Client: The target is an AraC family transcriptional regulator from Corynebacterium hindlerae, possibly just one domain. Where is its binding site?

Consultant: It spans helices, strands and loops, mixing aromatic and aliphatic patches with polar groups. Every structure and binding effect we discuss is inferred by computation, not observed.

Client: The target sequence is: MYLTDPHPDDFSVFDVAPVATVVVRRRAVSGAQVPQLYDAALARISAATKFGDVIAHGPPFSLFRSLGDTMDVDIGVPGVLTAVDPNLLVSELPGGPLARLSYRGPQEQLPLAWAEFSARIAGQGLATIGPTWESYVDHPHRTDLYSVVA

The starting minibinder, with three helices, is: MRRLRARLRALPPEEKARLRLIITASAAENEAWARQEDGSEEARERARRDVRRWVEALFEELR

The two are predicted to dock like this:
């Protein structure tokens, strides 16, 4: 599975199938609310995994959907939901052509990593056409950035 | 950073807007991770200032 690649290239573009996920979803998120949202979502996913209600198949992630001037956020794991939980949704990470940047620098420079990632996508003659996500492969030492591209 | 600035300025307005939203959300999640880590409050505050400084510099290029 591409989300657990132990030795990715720094930057690459490749085709994959969609991946099933379990997420906490919030719509129209403002920047001021994101830290509390993230803490609550991680706690929920972690507890569900410990109790066996979620079987995780990969690292946790945050997926961002830009909708005009607002953003929807999914926070979760690749995996399956084995019991009903009103706060958890079955969803997916999109497939298609994806770009990936595997970031291993200081966590404080993650904003710069996103900017560099966007510049490299454009430099390939590609555009972001769907959601983007951060995969926390080995926090705080490795974060993989993804974008659906065309 | 000089080459990145020029490349960011050249992005279409729609892509600049999307990138601003992504950076905002990513920076806020970074702050949440910092709250969970062991360390002094001073070290965590320095990390938050560094993130804000990078975001402000990038947003100038994404106007």
């Amino acid at each position: 599975m591409y989300l657990t690649d132990p030795h990715p290239d720094d930057f690459s573009v490749f085709d994959v199938a969609p991946v099933a996920t379990v997420v906490v979803r919030r719509r129209a998120v403002s920047g001021a609310q994101v830290p509390q949202l993230y803490d609550a979502a991680l706690a929920r996913i972690s507890a569900a995994t410990k109790f066996g209600d979620v079987i995780a198949h990969g690292p946790p992630f945050s997926l961002f959907r830009s909708l005009g001037d607002t953003m929807d956020v999914d926070i979760g794991v690749p995996g399956v939901l084995t019991a009903v939980d009103p706060n958890l949704l079955v969803s997916e990470l999109p497939g298609g052509p994806l770009a990936r940047l595997s970031y291993r620098g200081p966590q404080e420079q993650l904003p710069l990593a996103w900017a560099e990632f966007s510049a490299r996508i454009a430099g390939q003659g590609l555009a972001t056409i769907g959601p983007t996500w951060e995969s926390y492969v080995d926090h705080p030492h490795r974060t993989d950035l993804y974008s659906v591209v065309a | 950073m000089r080459r990145l600035r020029a490349r960011l300025r050249a992005l279409p307005p729609e892509e600049k807007a999307r990138l601003r939203l992504i950076i905002t959300a990513s920076a806020a999640e970074n702050e949440a991770w910092a709250r969970q880590e062991d360390g002094s409050e001073e070290a965590r505050e320095r990390a938050r200032r560094d993130v804000r400084r990078w975001v402000e510099a990038l947003f100038e290029e994404l106007r």

Substitutions are always in the binder, and the residues they touch are the target's. Each design builds on the incumbent, the best so far.

Binder Arg7 hydrogen-bonds to Ala119's backbone, and Ile22 packs against Phe64, Trp114 and Thr132. Which way does predicted affinity move with Arg7Phe and Ile22Ser?

Consultant: Sharply downward. No reliable pose emerges, so contacts cannot explain it. Phenylalanine lacks arginine's hydrogen-bonding group, and serine is probably too small and polar for that aromatic patch.

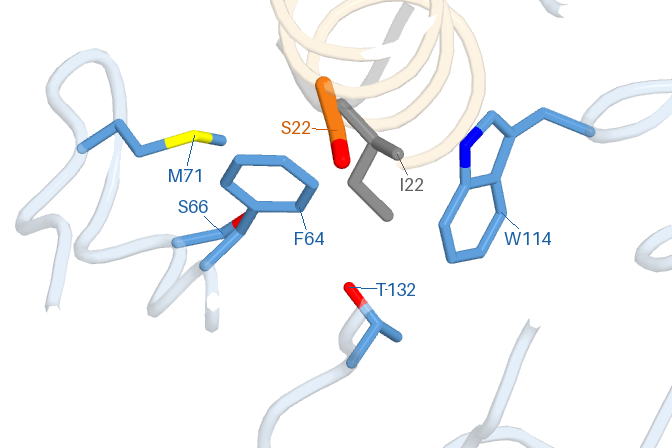
Ile22Ser overlaid on the earlier pose near Phe64, Trp114 and Thr132, with the old side chain gray, the new orange and target residues blue. Throughout, dashed lines are the polar contacts of just the one model drawn; only those that persist from model to model count as bonds in the text.

Client: Glu29 touches Tyr38 and Phe64, hydrogen-bonds to Ser62 and Tyr136, and lies near Glu134. Gln36 hydrogen-bonds to Asp39. With Glu29Leu and Gln36Arg, would the modelled binder hold more firmly?

Consultant: Yes, more firmly, making this the incumbent. Leu29 packs against Val34, Tyr38, Ser62 and Phe64, while Arg36 reaches Leu42. Removing a negative charge beside Glu134 plausibly helps, though either substitution could be responsible.

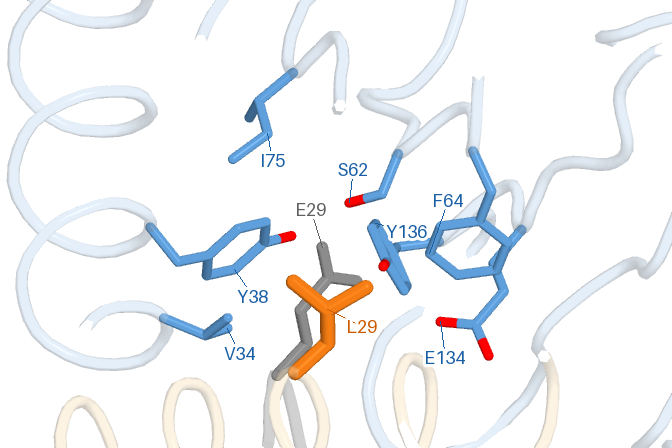
Glu29Leu among Val34, Tyr38, Phe64 and Glu134.

Client: Leu4 rests on Leu112, Ala115 and Glu116, and Leu21 on Leu67 and Gly68. Can you tell me whether Leu4Arg with Leu21Arg improves predicted affinity?

Consultant: No, it drops steeply. Arg4 keeps only Glu116, and Arg21 only Leu67. Charged groups probably cover these nonpolar patches poorly.

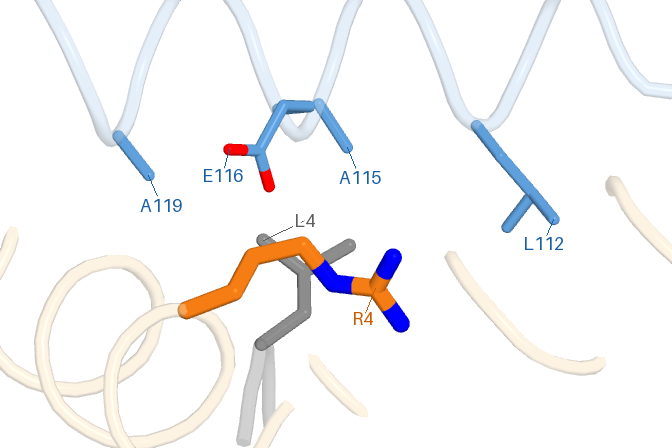
Leu4Arg beside Leu112, Ala115 and Glu116.

Client: Met1 touches Leu112, and Leu8 touches Ala115. Do Met1Gly and Leu8Ala tend to improve or spoil modelled binding?

Consultant: They spoil it badly. Neither new residue keeps a steady contact, presumably being too short to reach the target helix.

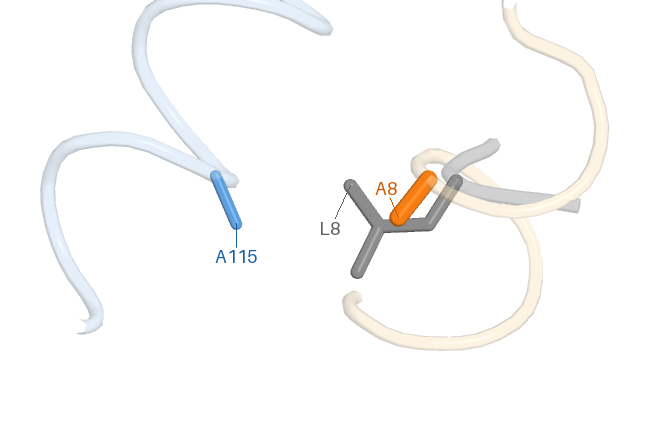
Leu8Ala near Ala115.

Client: Ile22 now lies against Leu67 and Trp114, and Glu37 hydrogen-bonds to His139. After Ile22Met and Glu37Gly, is binding predicted to be more or less avid?

Consultant: Less avid, it seems. Met22 keeps both partners and adds Phe64, but Gly37 loses His139, and hydrogen bonds to Thr128 disappear elsewhere. Those polar losses may outweigh the added packing.

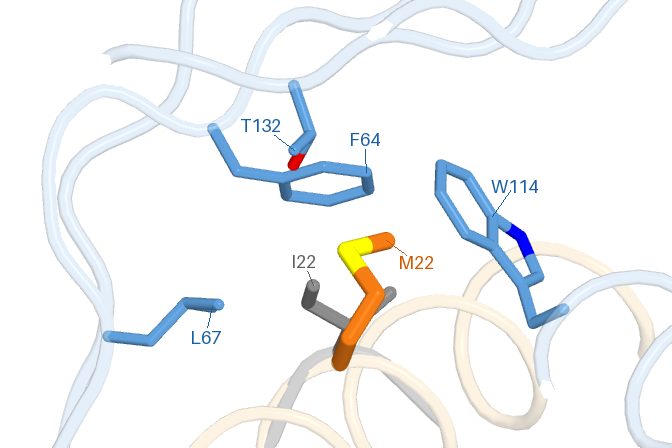
Ile22Met among Phe64, Leu67 and Trp114.

Client: If we swap in Leu8Asn and Glu37Gln, at the Ala115 and His139 contacts, does the predicted hold change?

Consultant: Yes, it weakens greatly. Both contacts vanish and the pose shifts. Asparagine likely suits a nonpolar contact poorly, and glutamine apparently cannot stand in for glutamate.

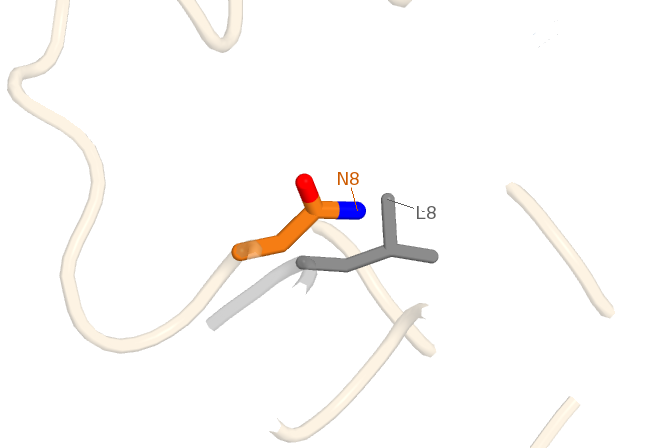
Leu8Asn, with the old binder overlaid on the new pose and no target residue close enough to draw.

Client: Ser26 hydrogen-bonds to Trp114 and Glu134, and Asn30 to Gln107's backbone. Where does computed affinity go with Ser26Asn and Asn30Arg?

Consultant: Downward. Asn26 keeps Glu134 and touches Leu110 but loses Trp114, while Arg30 merely grazes His139. The pose shifts, perhaps because larger side chains fit these polar sites badly.

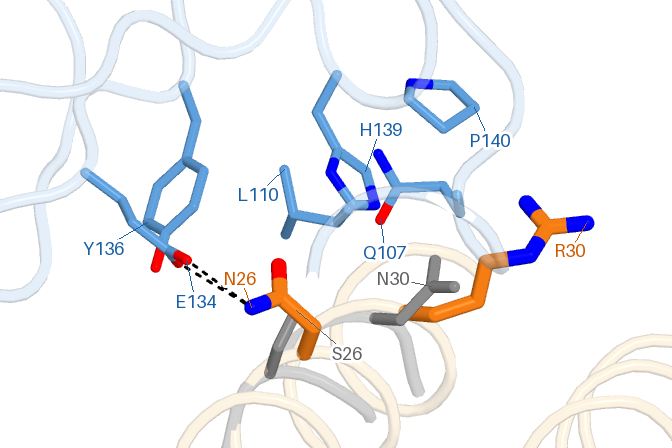
Ser26Asn and Asn30Arg near Gln107, Glu134 and His139, with the old binder overlaid on the new pose.

Client: Glu15 hydrogen-bonds to Thr128. Trp33 hydrogen-bonds to Tyr38 and packs against it, Leu42, Tyr136 and His139. Would Glu15Gln and Trp33Met give a firmer predicted grip?

Consultant: Yes, and this becomes the incumbent. Gln15 bonds to both Thr128's side chain and its backbone, plausibly because an amide can donate as well as accept. Met33 still packs against Tyr38, Tyr136 and His139, so a flexible chain seems sufficient there. The credit cannot be divided.

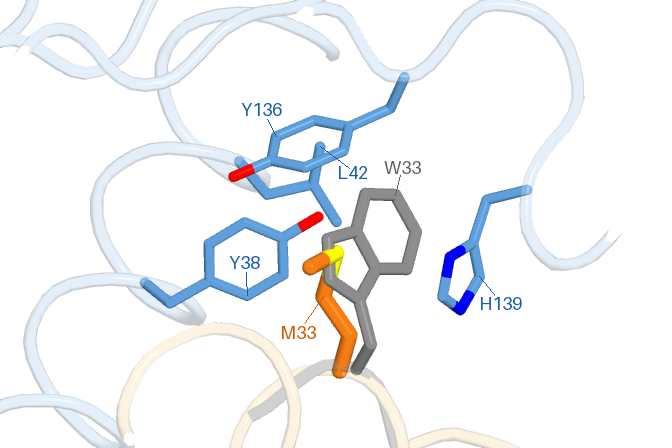
Trp33Met among Tyr38, Leu42, Tyr136 and His139.

Client: Leu11 only brushes Ser118 and Ala122, while Glu37 bonds to His139. Please tell me whether Leu11Glu with Glu37Leu raises expected affinity.

Consultant: No, it drops. Glu11 remains marginal, and Leu37 rests on Pro140 instead of His139. That packing may not repay the lost hydrogen bond.

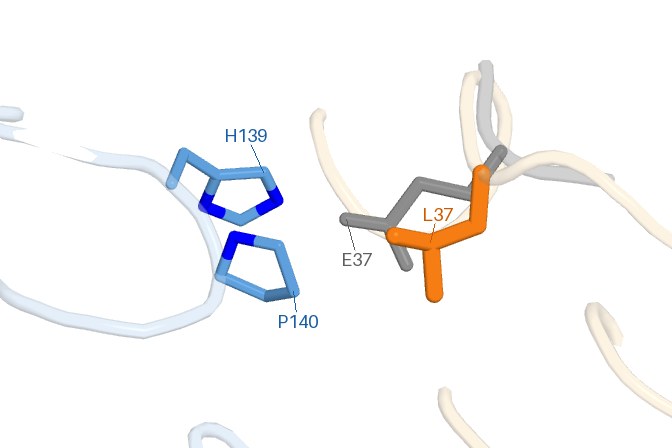
Glu37Leu beside His139 and Pro140.

Client: Asn30 bonds to Gln107's backbone, and Trp54 covers Gln109 and Leu112. Are Asn30Gln and Trp54Phe predicted to help or harm binding?

Consultant: To harm it severely. Gln30 touches His139 and bonds to Gln107, but no longer through its backbone. Phe54 hardly reaches Glu108 and leaves both former partners. Exact size probably matters at one or both positions.

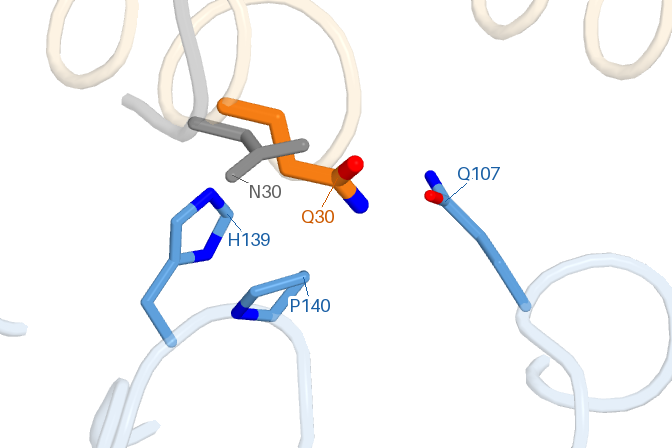
Asn30Gln near Gln107 and His139, with the old binder overlaid on the new pose.

Client: Binder Ala32 touches the target's Val34, Pro35 and Tyr38, while binder Ala34 has no steady partner. After Ala32Arg and Ala34Ile, is modelled binding more or less avid?

Consultant: Apparently neither, so the incumbent stays. Arg32 keeps Pro35 and forms a salt bridge with Asp39, and Ile34 meets Gln107. Lost packing on Val34, Tyr38 and, elsewhere, Leu67 may cancel those gains.

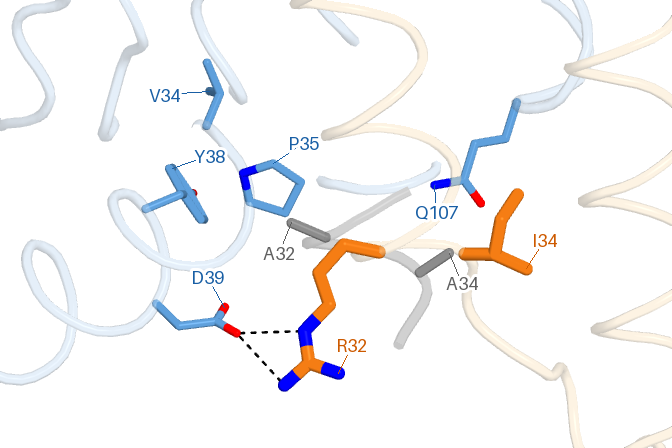
Ala32Arg and Ala34Ile near the target's Pro35, Asp39 and Gln107.

Client: Ala25 sits on Phe64, and Val51 on Glu108. If we use Ala25Gly and Val51Tyr, does the computed hold differ?

Consultant: Yes, it is far weaker. Gly25 scarcely touches Val34 and Phe64, although Tyr51 bonds to Gln107's backbone and packs against Gln107, Glu108 and Pro111. Those gains don't explain the outcome; glycine may loosen the helix and uncover Phe64.

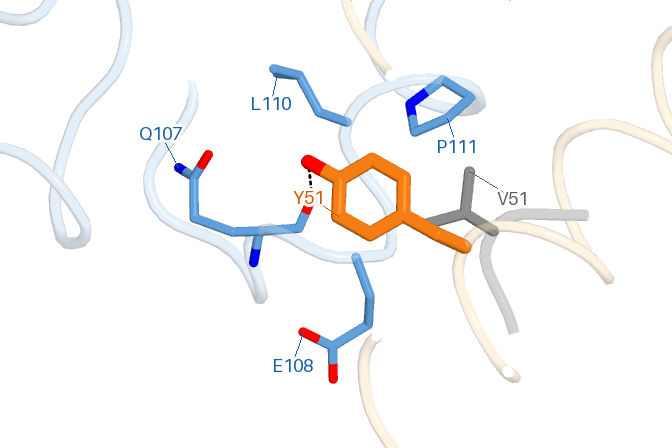
Val51Tyr beside Gln107, Glu108 and Pro111.

Client: Ser26 bonds to Trp114 and Glu134, and Met33 lies against Tyr38, Tyr136 and His139. Which direction does predicted affinity take with Ser26Gly and Met33Ile?

Consultant: Downward. Ile33 keeps the same partners, whereas Gly26 loses both hydrogen bonds. The missing hydroxyl is the likelier cause.

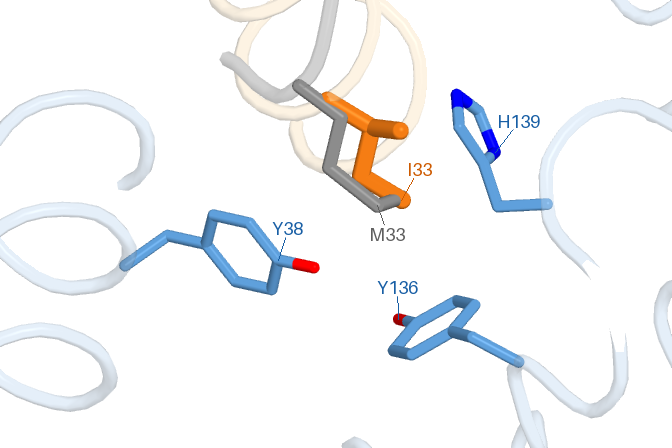
Met33Ile among Tyr38, Tyr136 and His139.

Client: Ile23 lightly touches Pro111 and Trp114, and Glu37 bonds to His139. With Ile23Met and Glu37Ile, would the modelled grip be firmer?

Consultant: No, much less firm. Met23 packs against Pro111 and Ala115, and Ile37 trades His139 for Pro140. Elsewhere, binder Trp54 loses Gln109. The lost hydrogen bond may contribute, but the contacts don't account for so large a fall.

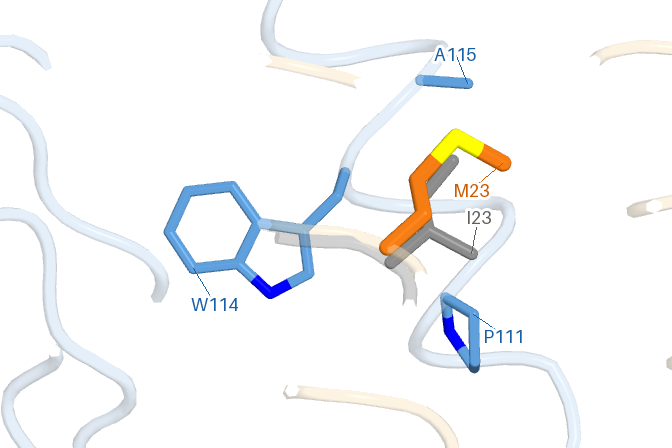
Ile23Met beside Pro111, Trp114 and Ala115.

Client: Met33 contacts Tyr38, Tyr136 and His139, and Leu58 contacts Pro111, Leu112 and Ala115. Could you say whether Met33Ser with Leu58Ser improves computed affinity?

Consultant: No, it falls heavily, and the pose shifts. Ser33 retains only His139; Ser58 keeps Pro111 and bonds to Glu108's backbone. Serines probably leave both nonpolar patches underfilled.

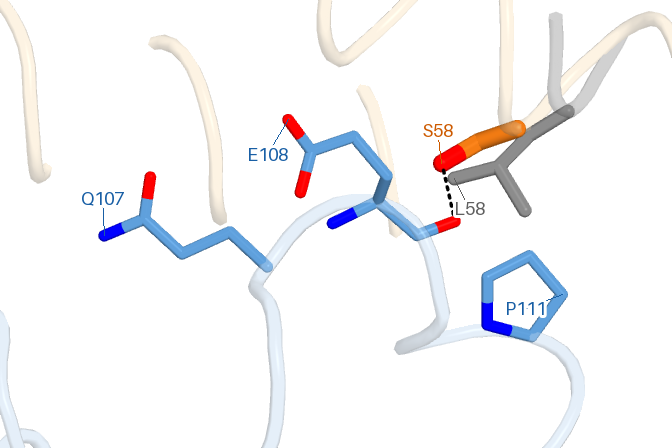
Leu58Ser near Glu108 and Pro111, with the old binder overlaid on the new pose.

Client: Arg7 bonds to Ala119's backbone, and Glu37 to His139. Do Arg7Tyr and Glu37Tyr tend to improve or spoil predicted binding?

Consultant: They tend to spoil it. Tyr7 hydrogen-bonds to Ser118 and packs against it, Ala119 and Ala122, while Tyr37 touches His139 without bonding. Binder Leu19 also loses Trp114 and Ala115, which may offset the new contacts.

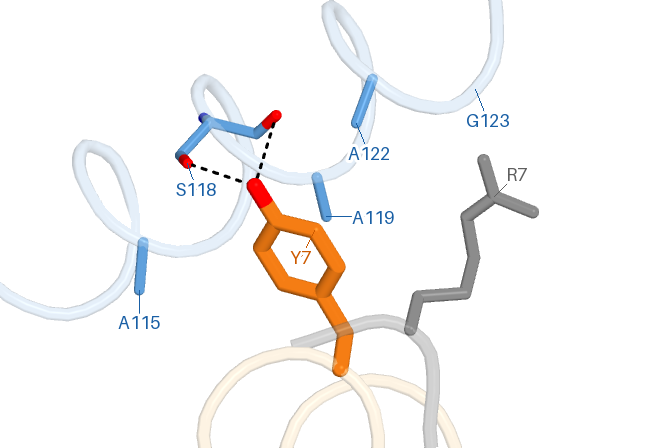
Arg7Tyr beside Ser118, Ala119 and Ala122.

Client: Leu8 rests on Ala115, and Leu19 on Trp114, Ala115 and Ser118. After Leu8Ile and Leu19Ala, should we expect more or less avid binding?

Consultant: Far less avid, in the model. Ile8 just skims Leu112, and Ala19 touches only Pro111. Leucine's shape and reach seem to matter around Ala115.

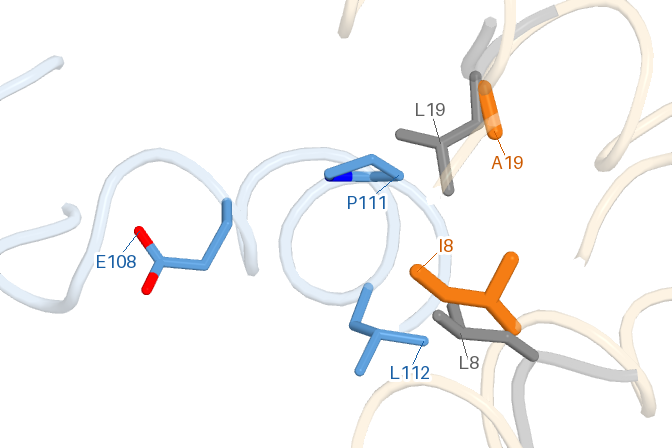
Leu8Ile and Leu19Ala near Pro111 and Leu112, with the old binder overlaid on the new pose.

Client: Which design is best overall?

Consultant: The one carrying Glu15Gln, Glu29Leu, Trp33Met and Gln36Arg. It has a confidently modelled interface and is predicted to bind far better than the start.

Its sequence is: MRRLRARLRALPPEQKARLRLIITASAALNEAMARREDGSEEARERARRDVRRWVEALFEELR

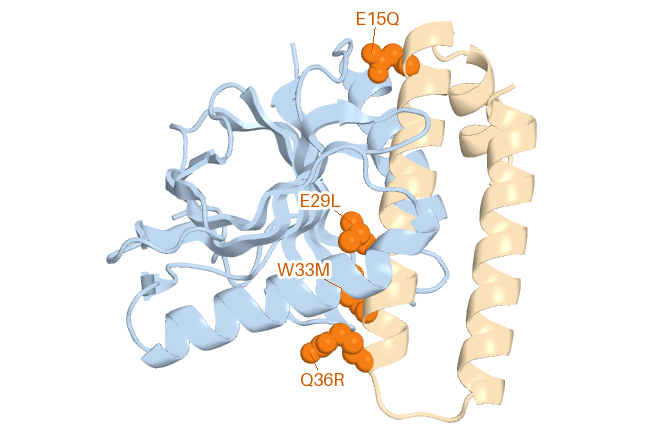
The final complex, with the target pale blue, the binder pale orange and side chains differing from the start as orange spheres.

Client: What does this target want from a binder?

Consultant: The predictions favor nonpolar coverage with precisely placed hydrogen bonds, although paired substitutions make each position's role an inference. Binder Leu8, Leu19, Trp54 and Leu58 cover the target surface from Gln109 to Ser118. Leu21, Ile22, Ala25 and Leu29 cover the region around Leu67, Trp114 and Phe64, and Met33 lies against Tyr38 and Tyr136.

Among polar binder residues, they favor small Ser26 for Trp114 and Glu134, Asn30 for Gln107's backbone, Gln15 for Thr128 and Arg7 for Ala119's backbone. Arg36 forms a salt bridge with Asp39 in the final model. Glu37 suits His139, and every design replacing it fares worse.

They argue against shrinking or charging the nonpolar anchors, glycine in the second helix, and a negative charge beside Glu134. Extra contacts alone are a poor guide, especially when they cost an existing hydrogen bond.